# Nanobody replacements against bacterial large ribosomal subunit protein uL29

Target, uL29: MDPKELRELSISELRDKHKEYKEELFNLRFQNAIGQLSNSGRIREVKKTIARILTIITEKEAGMERAEARR

Starting nanobody, numbered sequentially rather than by an antibody scheme: QVQLVESGGGMVQPGGSLRLSCAASGFTVRDDTMSWVRRAPGKGPEWVSDIIQGTGKTYYADSVKGRFTISRDNAKNTLYLQMNSLKPEDTALYYCVKDDLSYPDEEDSWGQGTQVTVSS

Modelled complex:
Amino acid sequence: MDPKELRELSISELRDKHKEYKEELFNLRFQNAIGQLSNSGRIREVKKTIARILTIITEKEAGMERAEARR
Amino acid sequence: QVQLVESGGGMVQPGGSLRLSCAASGFTVRDDTMSWVRRAPGKGPEWVSDIIQGTGKTYYADSVKGRFTISRDNAKNTLYLQMNSLKPEDTALYYCVKDDLSYPDEEDSWGQGTQVTVSS
């Protein structure tokens, strides 16, 4: 999923996506360790997507904290 | 060489508590995002919790939120998972995972797992 699509999601939706990709990543790691992984590039793609999700969550949460502090 | 050694698993009754440890060597736990992942018999992997590199911000799966606490001790280079109010659904092999999200081309490291069994 590209960064523009991710930025459109709510924090709750991003946390759901985070969970989904983390579970996929662990499964891919397991398959790779036993020699059954045919798409080795998928691990790299999933790691990048997780990193983007966490960055976007941090940005959204920082915006919420600034708004709360002004009150 | 990166090594992750999980310990602290065991058998407990529902409502019990356990503290899992993950001793790390070959890297500094503060410098990487660290995760706990579990796999119940016959099921796929389930992400449990993250602690983010640098900031130390923590995230939890909804199924464990409020019951589990991830933490790290940088002086001992050790990751922890405090598990309270354990349920039979928490029965699984728990893995400590080094998630190198800053260098996605490097191979991830994970331990052999520590078994947690919750039954009456």
């Amino acid at each position: 999923m590209d960064p523009k699509e991710l930025r459109e999601l709510s924090i709750s939706e991003l946390r759901d996506k985070h969970k989904e990709y983390k579970e996929e990543l662990f499964n891919l790691r397991f398959q790779n360790a036993i020699g059954q992984l045919s798409n080795s590039g998928r691990i790299r793609e999933v790691k990048k997507t997780i990193a983007r999700i966490l960055t976007i969550i941090t940005e959204k949460e920082a915006g919420m904290e600034r708004a709360e502090a002004r009150r | 060489q990166v090594q992750l050694v999980e310990s602290g698993g065991g058998m407990v009754q529902p409502g019990g508590s356990l503290r899992l440890s993950c001793a790390a060597s070959g890297f500094t736990v503060r410098d990487d995002t660290m995760s706990w992942v579990r796999r119940a018999p016959g099921k796929g992997p389930e992400w449990v919790s993250d602690i983010i590199q640098g900031t130390g911000k923590t995230y939890y799966a909804d199924s464990v939120k409020g019951r589990f606490t991830i933490s790290r001790d940088n002086a001992k280079n050790t990751l922890y998972l405090q598990m309270n109010s354990l349920k039979p659904e928490d029965t699984a092999l728990y893995y400590c995972v080094k998630d190198d999200l800053s260098y996605p081309d490097e191979e991830d490291s994970w331990g052999q797992g520590t078994q947690v069994t919750v039954s009456s």

All structures and effects on binding described here were computed, not measured.

## Tryptophan in place of Asp50

With tryptophan in place of Asp50 in CDR2, the binder was predicted to bind more loosely. Neither this mutant nor the starting design could be placed reliably on the target, so no contacts explained the difference. The starting design remained the template, the best design so far and the basis for the next mutant.

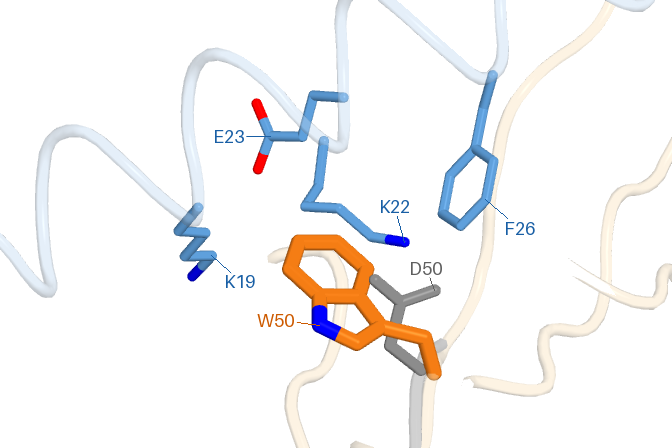
Tryptophan (orange) in place of Asp50 (gray), with the old binder laid onto the new pose and target Lys19, Lys22, Glu23 and Phe26 in blue. Only one of the repeated predictions is pictured each time, with dashes for its possible hydrogen bonds; the text counts only contacts that most of the models share.

## Glutamate in place of Asp99

As I read the prediction, glutamate in place of Asp99 in CDR3 was a gain for binding. The binder now took a well-defined position, with Glu99 forming a salt bridge to target Lys22 and resting against target Phe26. Glutamate carries the same charge as aspartate on a chain one methylene longer, so the benefit plausibly came from reach. This mutant became the template.

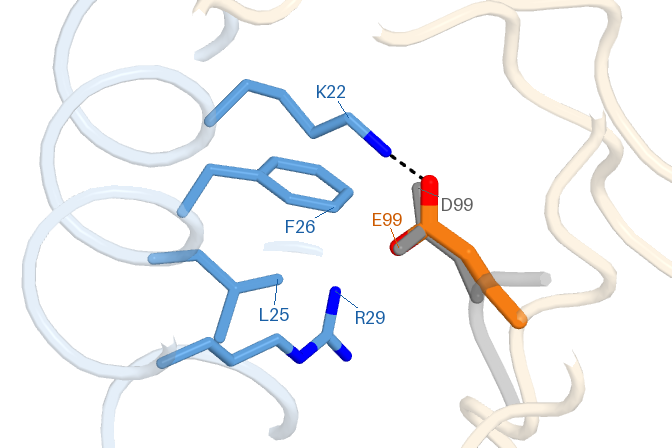
Glutamate in place of Asp99, with target Lys22, Leu25, Phe26 and Arg29.

## Glutamine in place of Tyr59

Glutamine in place of Tyr59 in CDR2 was evaluated for its effect on binding, and the computed verdict was unfavorable. The tyrosine had lain against target Arg15, His18 and Leu54, whereas the mutant had no dependable placement. A flexible amide was probably a poor substitute for a broad ring on that surface. Tyr59 stayed.

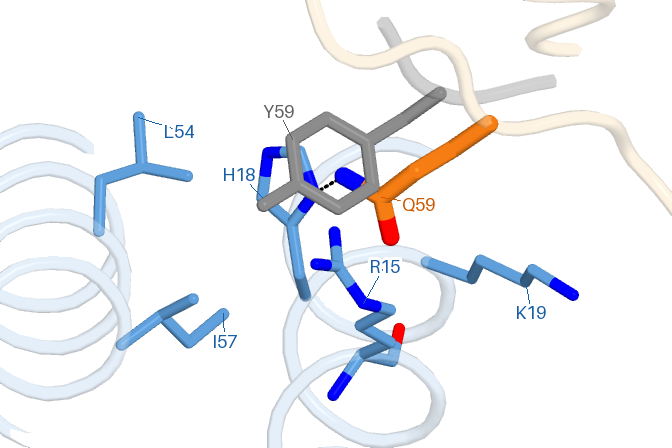
Glutamine in place of Tyr59, with target Arg15, His18, Lys19, Leu54 and Ile57.

## Glutamine in place of Asp105

The binder bearing glutamine in place of Asp105 in CDR3 was predicted to engage the target about as tightly as the template did. Aspartate had both touched target Arg44 and formed a salt bridge with it; glutamine kept the contact without the charge pairing. A neutral polar group apparently sufficed here, but the template kept Asp105.

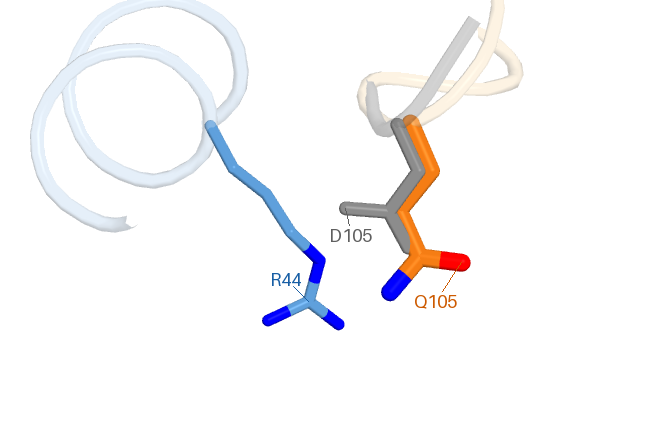
Glutamine in place of Asp105, with target Arg44.

## Glutamate in place of Asp108

Once glutamate was introduced in place of Asp108 in CDR3, the modelled interaction strengthened. Aspartate had leaned on target Arg29 and formed salt bridges with both it and target Lys47. Glutamate kept only the Arg29 interactions, and binder Pro104 lost its packing against target Arg44 and Lys47.

The longer side chain may have met Arg29 with better geometry, although the contacts alone did not explain the gain. Glu108 was carried forward.

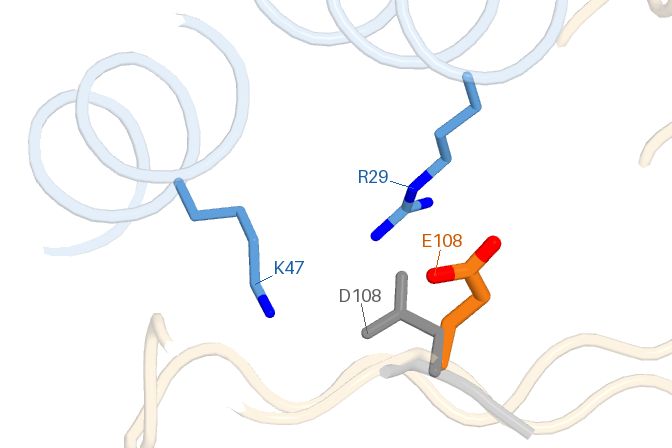
Glutamate in place of Asp108, with target Arg29 and Lys47.

## Tyrosine in place of Leu101

After tyrosine was put in place of Leu101 in CDR3, the binder was expected to bind more tightly. Leucine had nestled against target Lys47 and Ile50. Tyrosine preserved those contacts, reached target Leu54 and formed a hydrogen bond to target Lys22. Elsewhere, binder Pro104 regained its packing with target Lys47, while binder Glu99 lost touch with target Phe26.

The site seemed to suit a ring that could cover nonpolar surface while offering a hydroxyl to a lysine. Tyr101 joined the template.

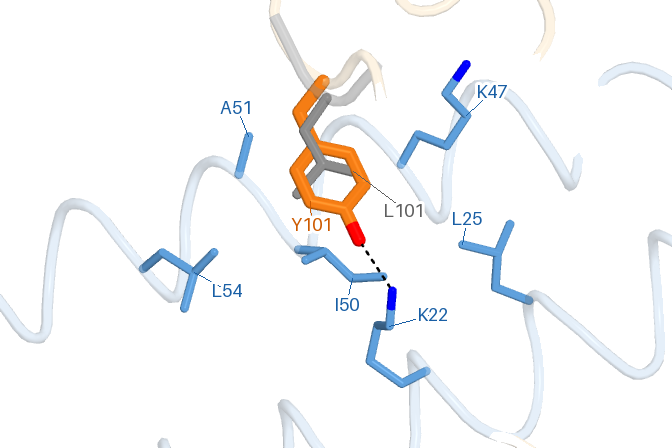
Tyrosine in place of Leu101, with target Lys22, Lys47, Ile50 and Leu54 among the residues drawn.

## Isoleucine in place of Tyr101

In my reading, isoleucine in place of Tyr101 was a predicted loss for binding. Isoleucine touched target Ile50 and Ala51 but gave up target Lys47, Leu54 and the hydrogen bond to Lys22, presumably because it was shorter and wholly nonpolar. Binder Glu99 recovered its contact with target Phe26, and binder Asp50 stopped packing against target His18. Tyr101 was retained.

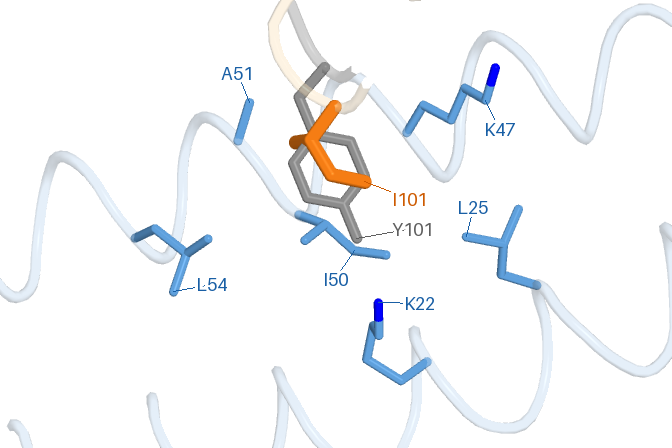
Isoleucine in place of Tyr101, with target Lys22, Leu25, Lys47, Ile50, Ala51 and Leu54.

## Isoleucine in place of Asp105

Isoleucine in place of Asp105 was assessed for its effect on binding, and the prediction was strongly unfavorable. Aspartate had paired with target Arg44, and the mutant could no longer be positioned with confidence. Since glutamine had been tolerated on an earlier template, lost charge was probably not the whole cause. A branched, nonpolar side chain may have fitted this polar spot badly. Asp105 stayed.

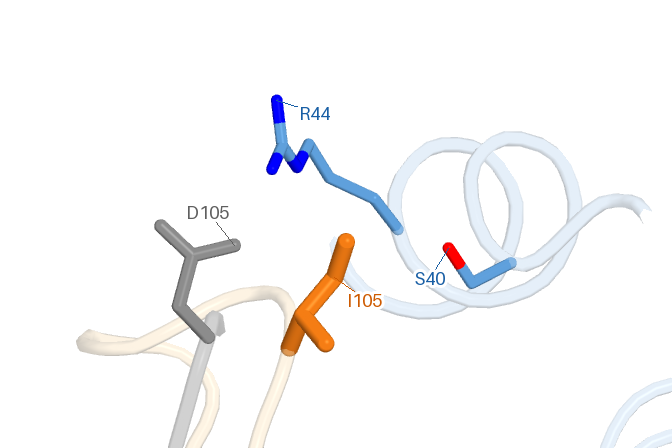
Isoleucine in place of Asp105, with target Ser40 and Arg44.

## Aspartate in place of Glu107

The binder with aspartate in place of Glu107 in CDR3 was modelled as holding the target about as tightly as the template did. Neither residue made a persistent target contact, which probably explained why length mattered so little. Binder Lys65 came near the similarly charged target Lys19, with no evident net cost. The replacement was not kept.

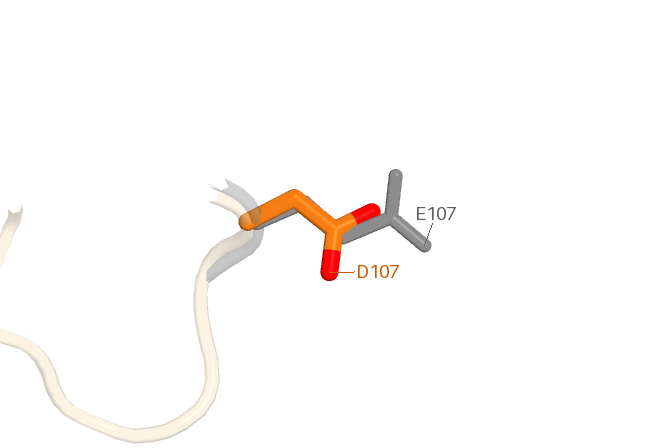
Aspartate in place of Glu107, with no target residue near enough to be drawn.

## Tyrosine in place of Asp50

Once tyrosine stood in place of Asp50, the predicted interaction weakened sharply. In the template, this CDR2 aspartate sat against target His18 and Lys22, making a hydrogen bond to the histidine and a salt bridge to the lysine. The mutant had no trustworthy binding arrangement. Like tryptophan earlier, tyrosine removed the charge and added bulk, and either could have been responsible. Asp50 remained.

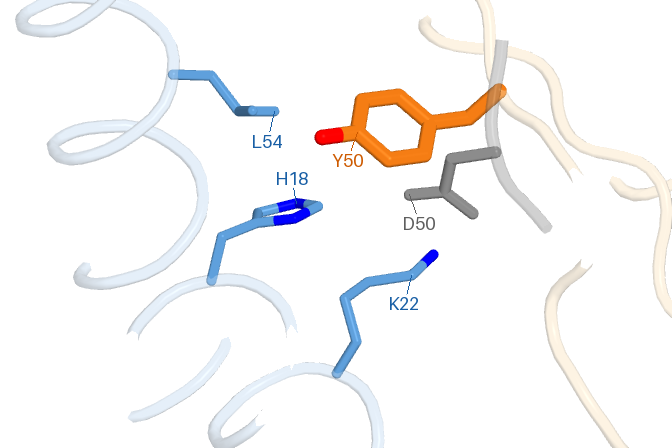
Tyrosine in place of Asp50, with target His18, Lys22 and Leu54.

## Glutamine in place of Tyr59, revisited

After glutamine was put in place of Tyr59 on the current template, the binder was again predicted to bind more loosely. This time the contacts could be read: glutamine still met target Arg15 and His18 but missed Leu54, and binder Lys65 approached the positive charge of target Lys19. That suggested the ring was useful partly for covering the nonpolar leucine. The template kept Tyr59.

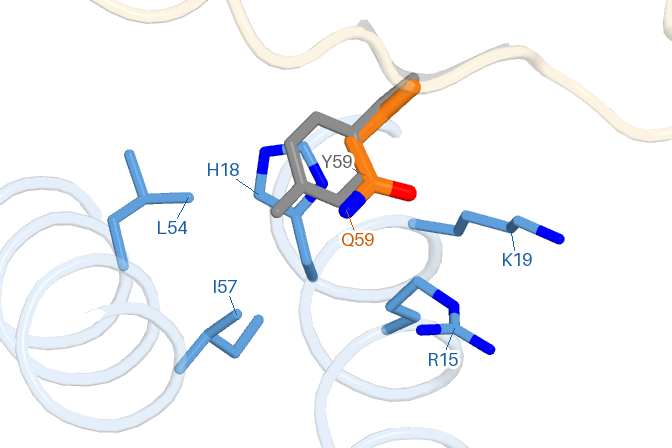
Glutamine in place of Tyr59 on the later template, with target Arg15, His18, Lys19, Leu54 and Ile57.

## Aspartate in place of Glu108

As I saw it, restoring aspartate in place of Glu108 was a large loss for predicted binding. Aspartate formed salt bridges with target Arg29 and Lys47 but lacked glutamate's packing against Arg29. Binder Asp100 gained a backbone hydrogen bond to target Lys47, while binder Asp50 lost its packing with target His18.

The added polar contacts did not rescue the mutant, and the size of the loss was not obvious from the structure. Both directions of this exchange favored Glu108, which stayed.

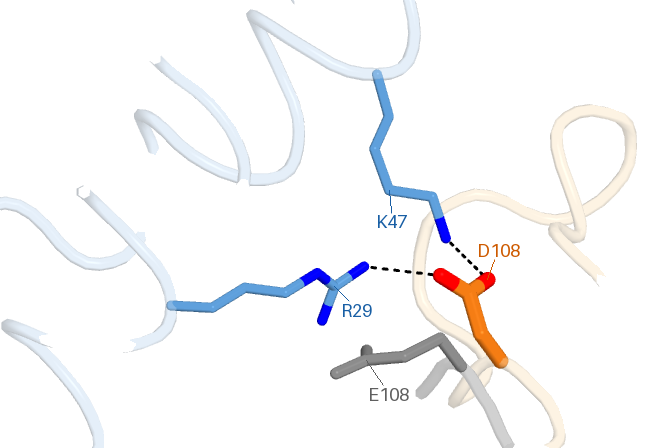
Aspartate in place of Glu108, with target Arg29 and Lys47.

## Glycine in place of Glu99

Glycine in place of Glu99 was evaluated, and the computed effect on binding was very unfavorable. By this stage the glutamate formed salt bridges with both target Lys22 and Arg29, and without it the binder's placement became uncertain. Glycine removed that link and may also have made CDR3 more flexible. Together with the aspartate comparison, this pointed to a need for both charge and length. Glu99 was kept.

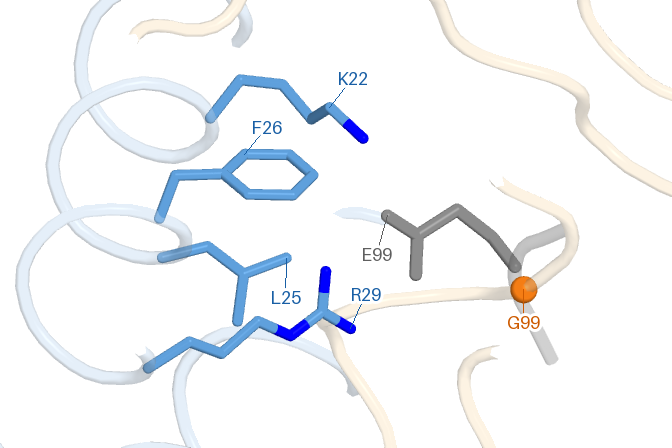
Glycine in place of Glu99, with the mutant laid onto the earlier design's pose beside target Lys22, Leu25, Phe26 and Arg29.

## Tryptophan in place of Tyr59

The binder carrying tryptophan in place of Tyr59 was expected to engage the target about as tightly as the template did. Tryptophan kept the contacts with target Arg15, His18 and Leu54, extended to Ile57, and added hydrogen bonds to His18 and the Arg15 backbone. These additions brought no clear benefit, so either aromatic ring apparently supplied what glutamine had lacked. Tyr59 remained in the template.

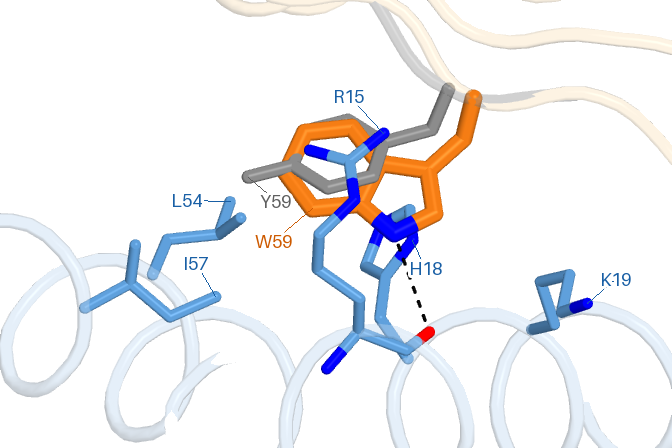
Tryptophan in place of Tyr59, with target Arg15, His18, Lys19, Leu54 and Ile57.

## Phenylalanine in place of Tyr101

Once phenylalanine was introduced in place of Tyr101, the computed interaction weakened. The ring still lay against target Lys47 and Ile50, but it traded target Leu54 for Leu25 and could not form the hydrogen bond to target Lys22. Because only the hydroxyl had been removed, that group seemed a likely reason why tyrosine also outperformed leucine and isoleucine. Tyr101 stayed.

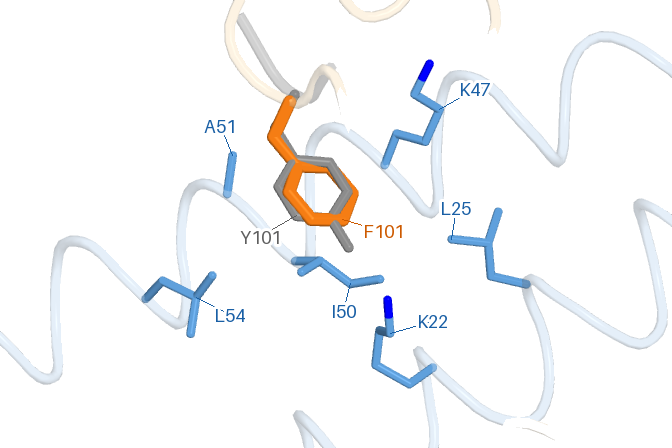
Phenylalanine in place of Tyr101, with target Lys22, Leu25, Lys47, Ile50, Ala51 and Leu54.

## Aspartate in place of Pro104

With aspartate in place of Pro104 in CDR3, the binder was predicted to bind far more loosely. Proline had rested against target Lys47 and Lys48, with its backbone hydrogen-bonded to Lys47; the mutant yielded no reliable complex. Although an acid might seem a natural partner for lysines, proline's shape and its restraint on the loop probably mattered more. Pro104 was retained.

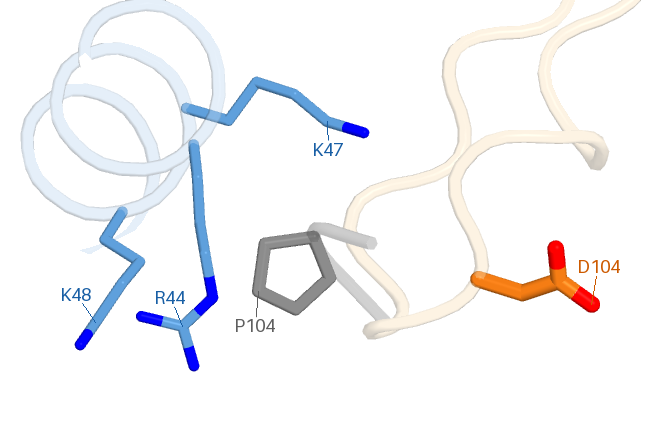
Aspartate in place of Pro104, with the mutant laid onto the earlier design's pose beside target Arg44, Lys47 and Lys48.

## Serine in place of Arg30 and asparagine in place of Asp100

To my eye, serine in place of Arg30 in CDR1, together with asparagine in place of Asp100 in CDR3, was a predicted gain for binding. Neither residue at position 30 made lasting contact with the target. Asp100 had only grazed target Lys47, whereas Asn100 made a backbone hydrogen bond to it.

A small adjustment of the loop may have helped, as may removing an arginine from a binder facing a basic surface. Neither replacement was tested alone, so the credit could not be assigned. Both were carried forward.

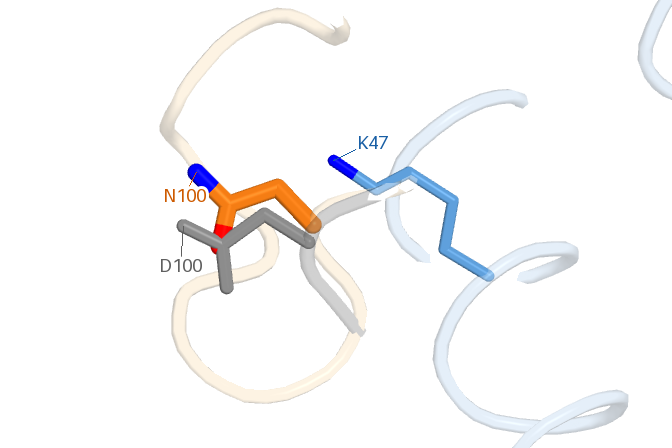
Asparagine in place of Asp100, with target Lys47.

## The final design and what the target favored

The best design combined Ser30, Glu99, Asn100, Tyr101 and Glu108. Its predicted binding was far better than that of the starting nanobody, and its interface was modelled with confidence.

Final sequence: QVQLVESGGGMVQPGGSLRLSCAASGFTVSDDTMSWVRRAPGKGPEWVSDIIQGTGKTYYADSVKGRFTISRDNAKNTLYLQMNSLKPEDTALYYCVKENYSYPDEEESWGQGTQVTVSS

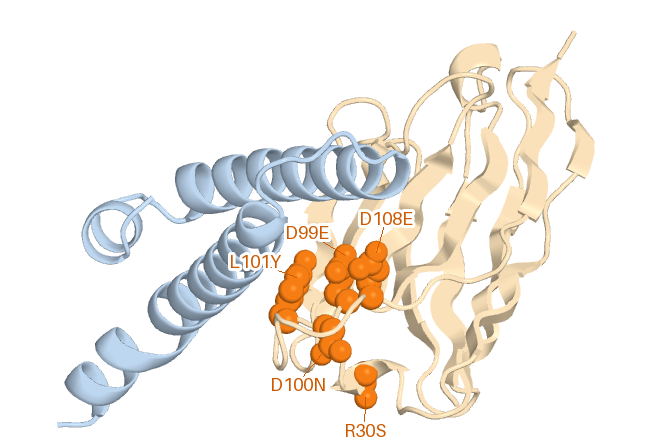
The whole final complex, with the target pale blue, the binder pale orange and the side chains that differ from the start as orange spheres.

On this helical, positively charged surface, the predictions favored binder acids of particular lengths: aspartate at 50 for target His18 and Lys22, glutamate at 99 for target Lys22 and Arg29, and glutamate at 108 for target Arg29. They also favored tyrosine at 101, a tyrosine or tryptophan ring at 59, proline at 104 and a polar residue at 105. Binder framework residues Val37, Trp47 and Trp110 covered target Phe26, and binder Pro45 met target Phe30, although none of these was varied.

The predictions argued against bulky aromatics at binder position 50, glutamine at 59, shorter side chains at 99 or 108, purely nonpolar ones at 101, aspartate at 104 and isoleucine at 105. Extra contacts or extra negative charge did not by themselves improve predicted binding, which seemed to depend on each side chain fitting its own site.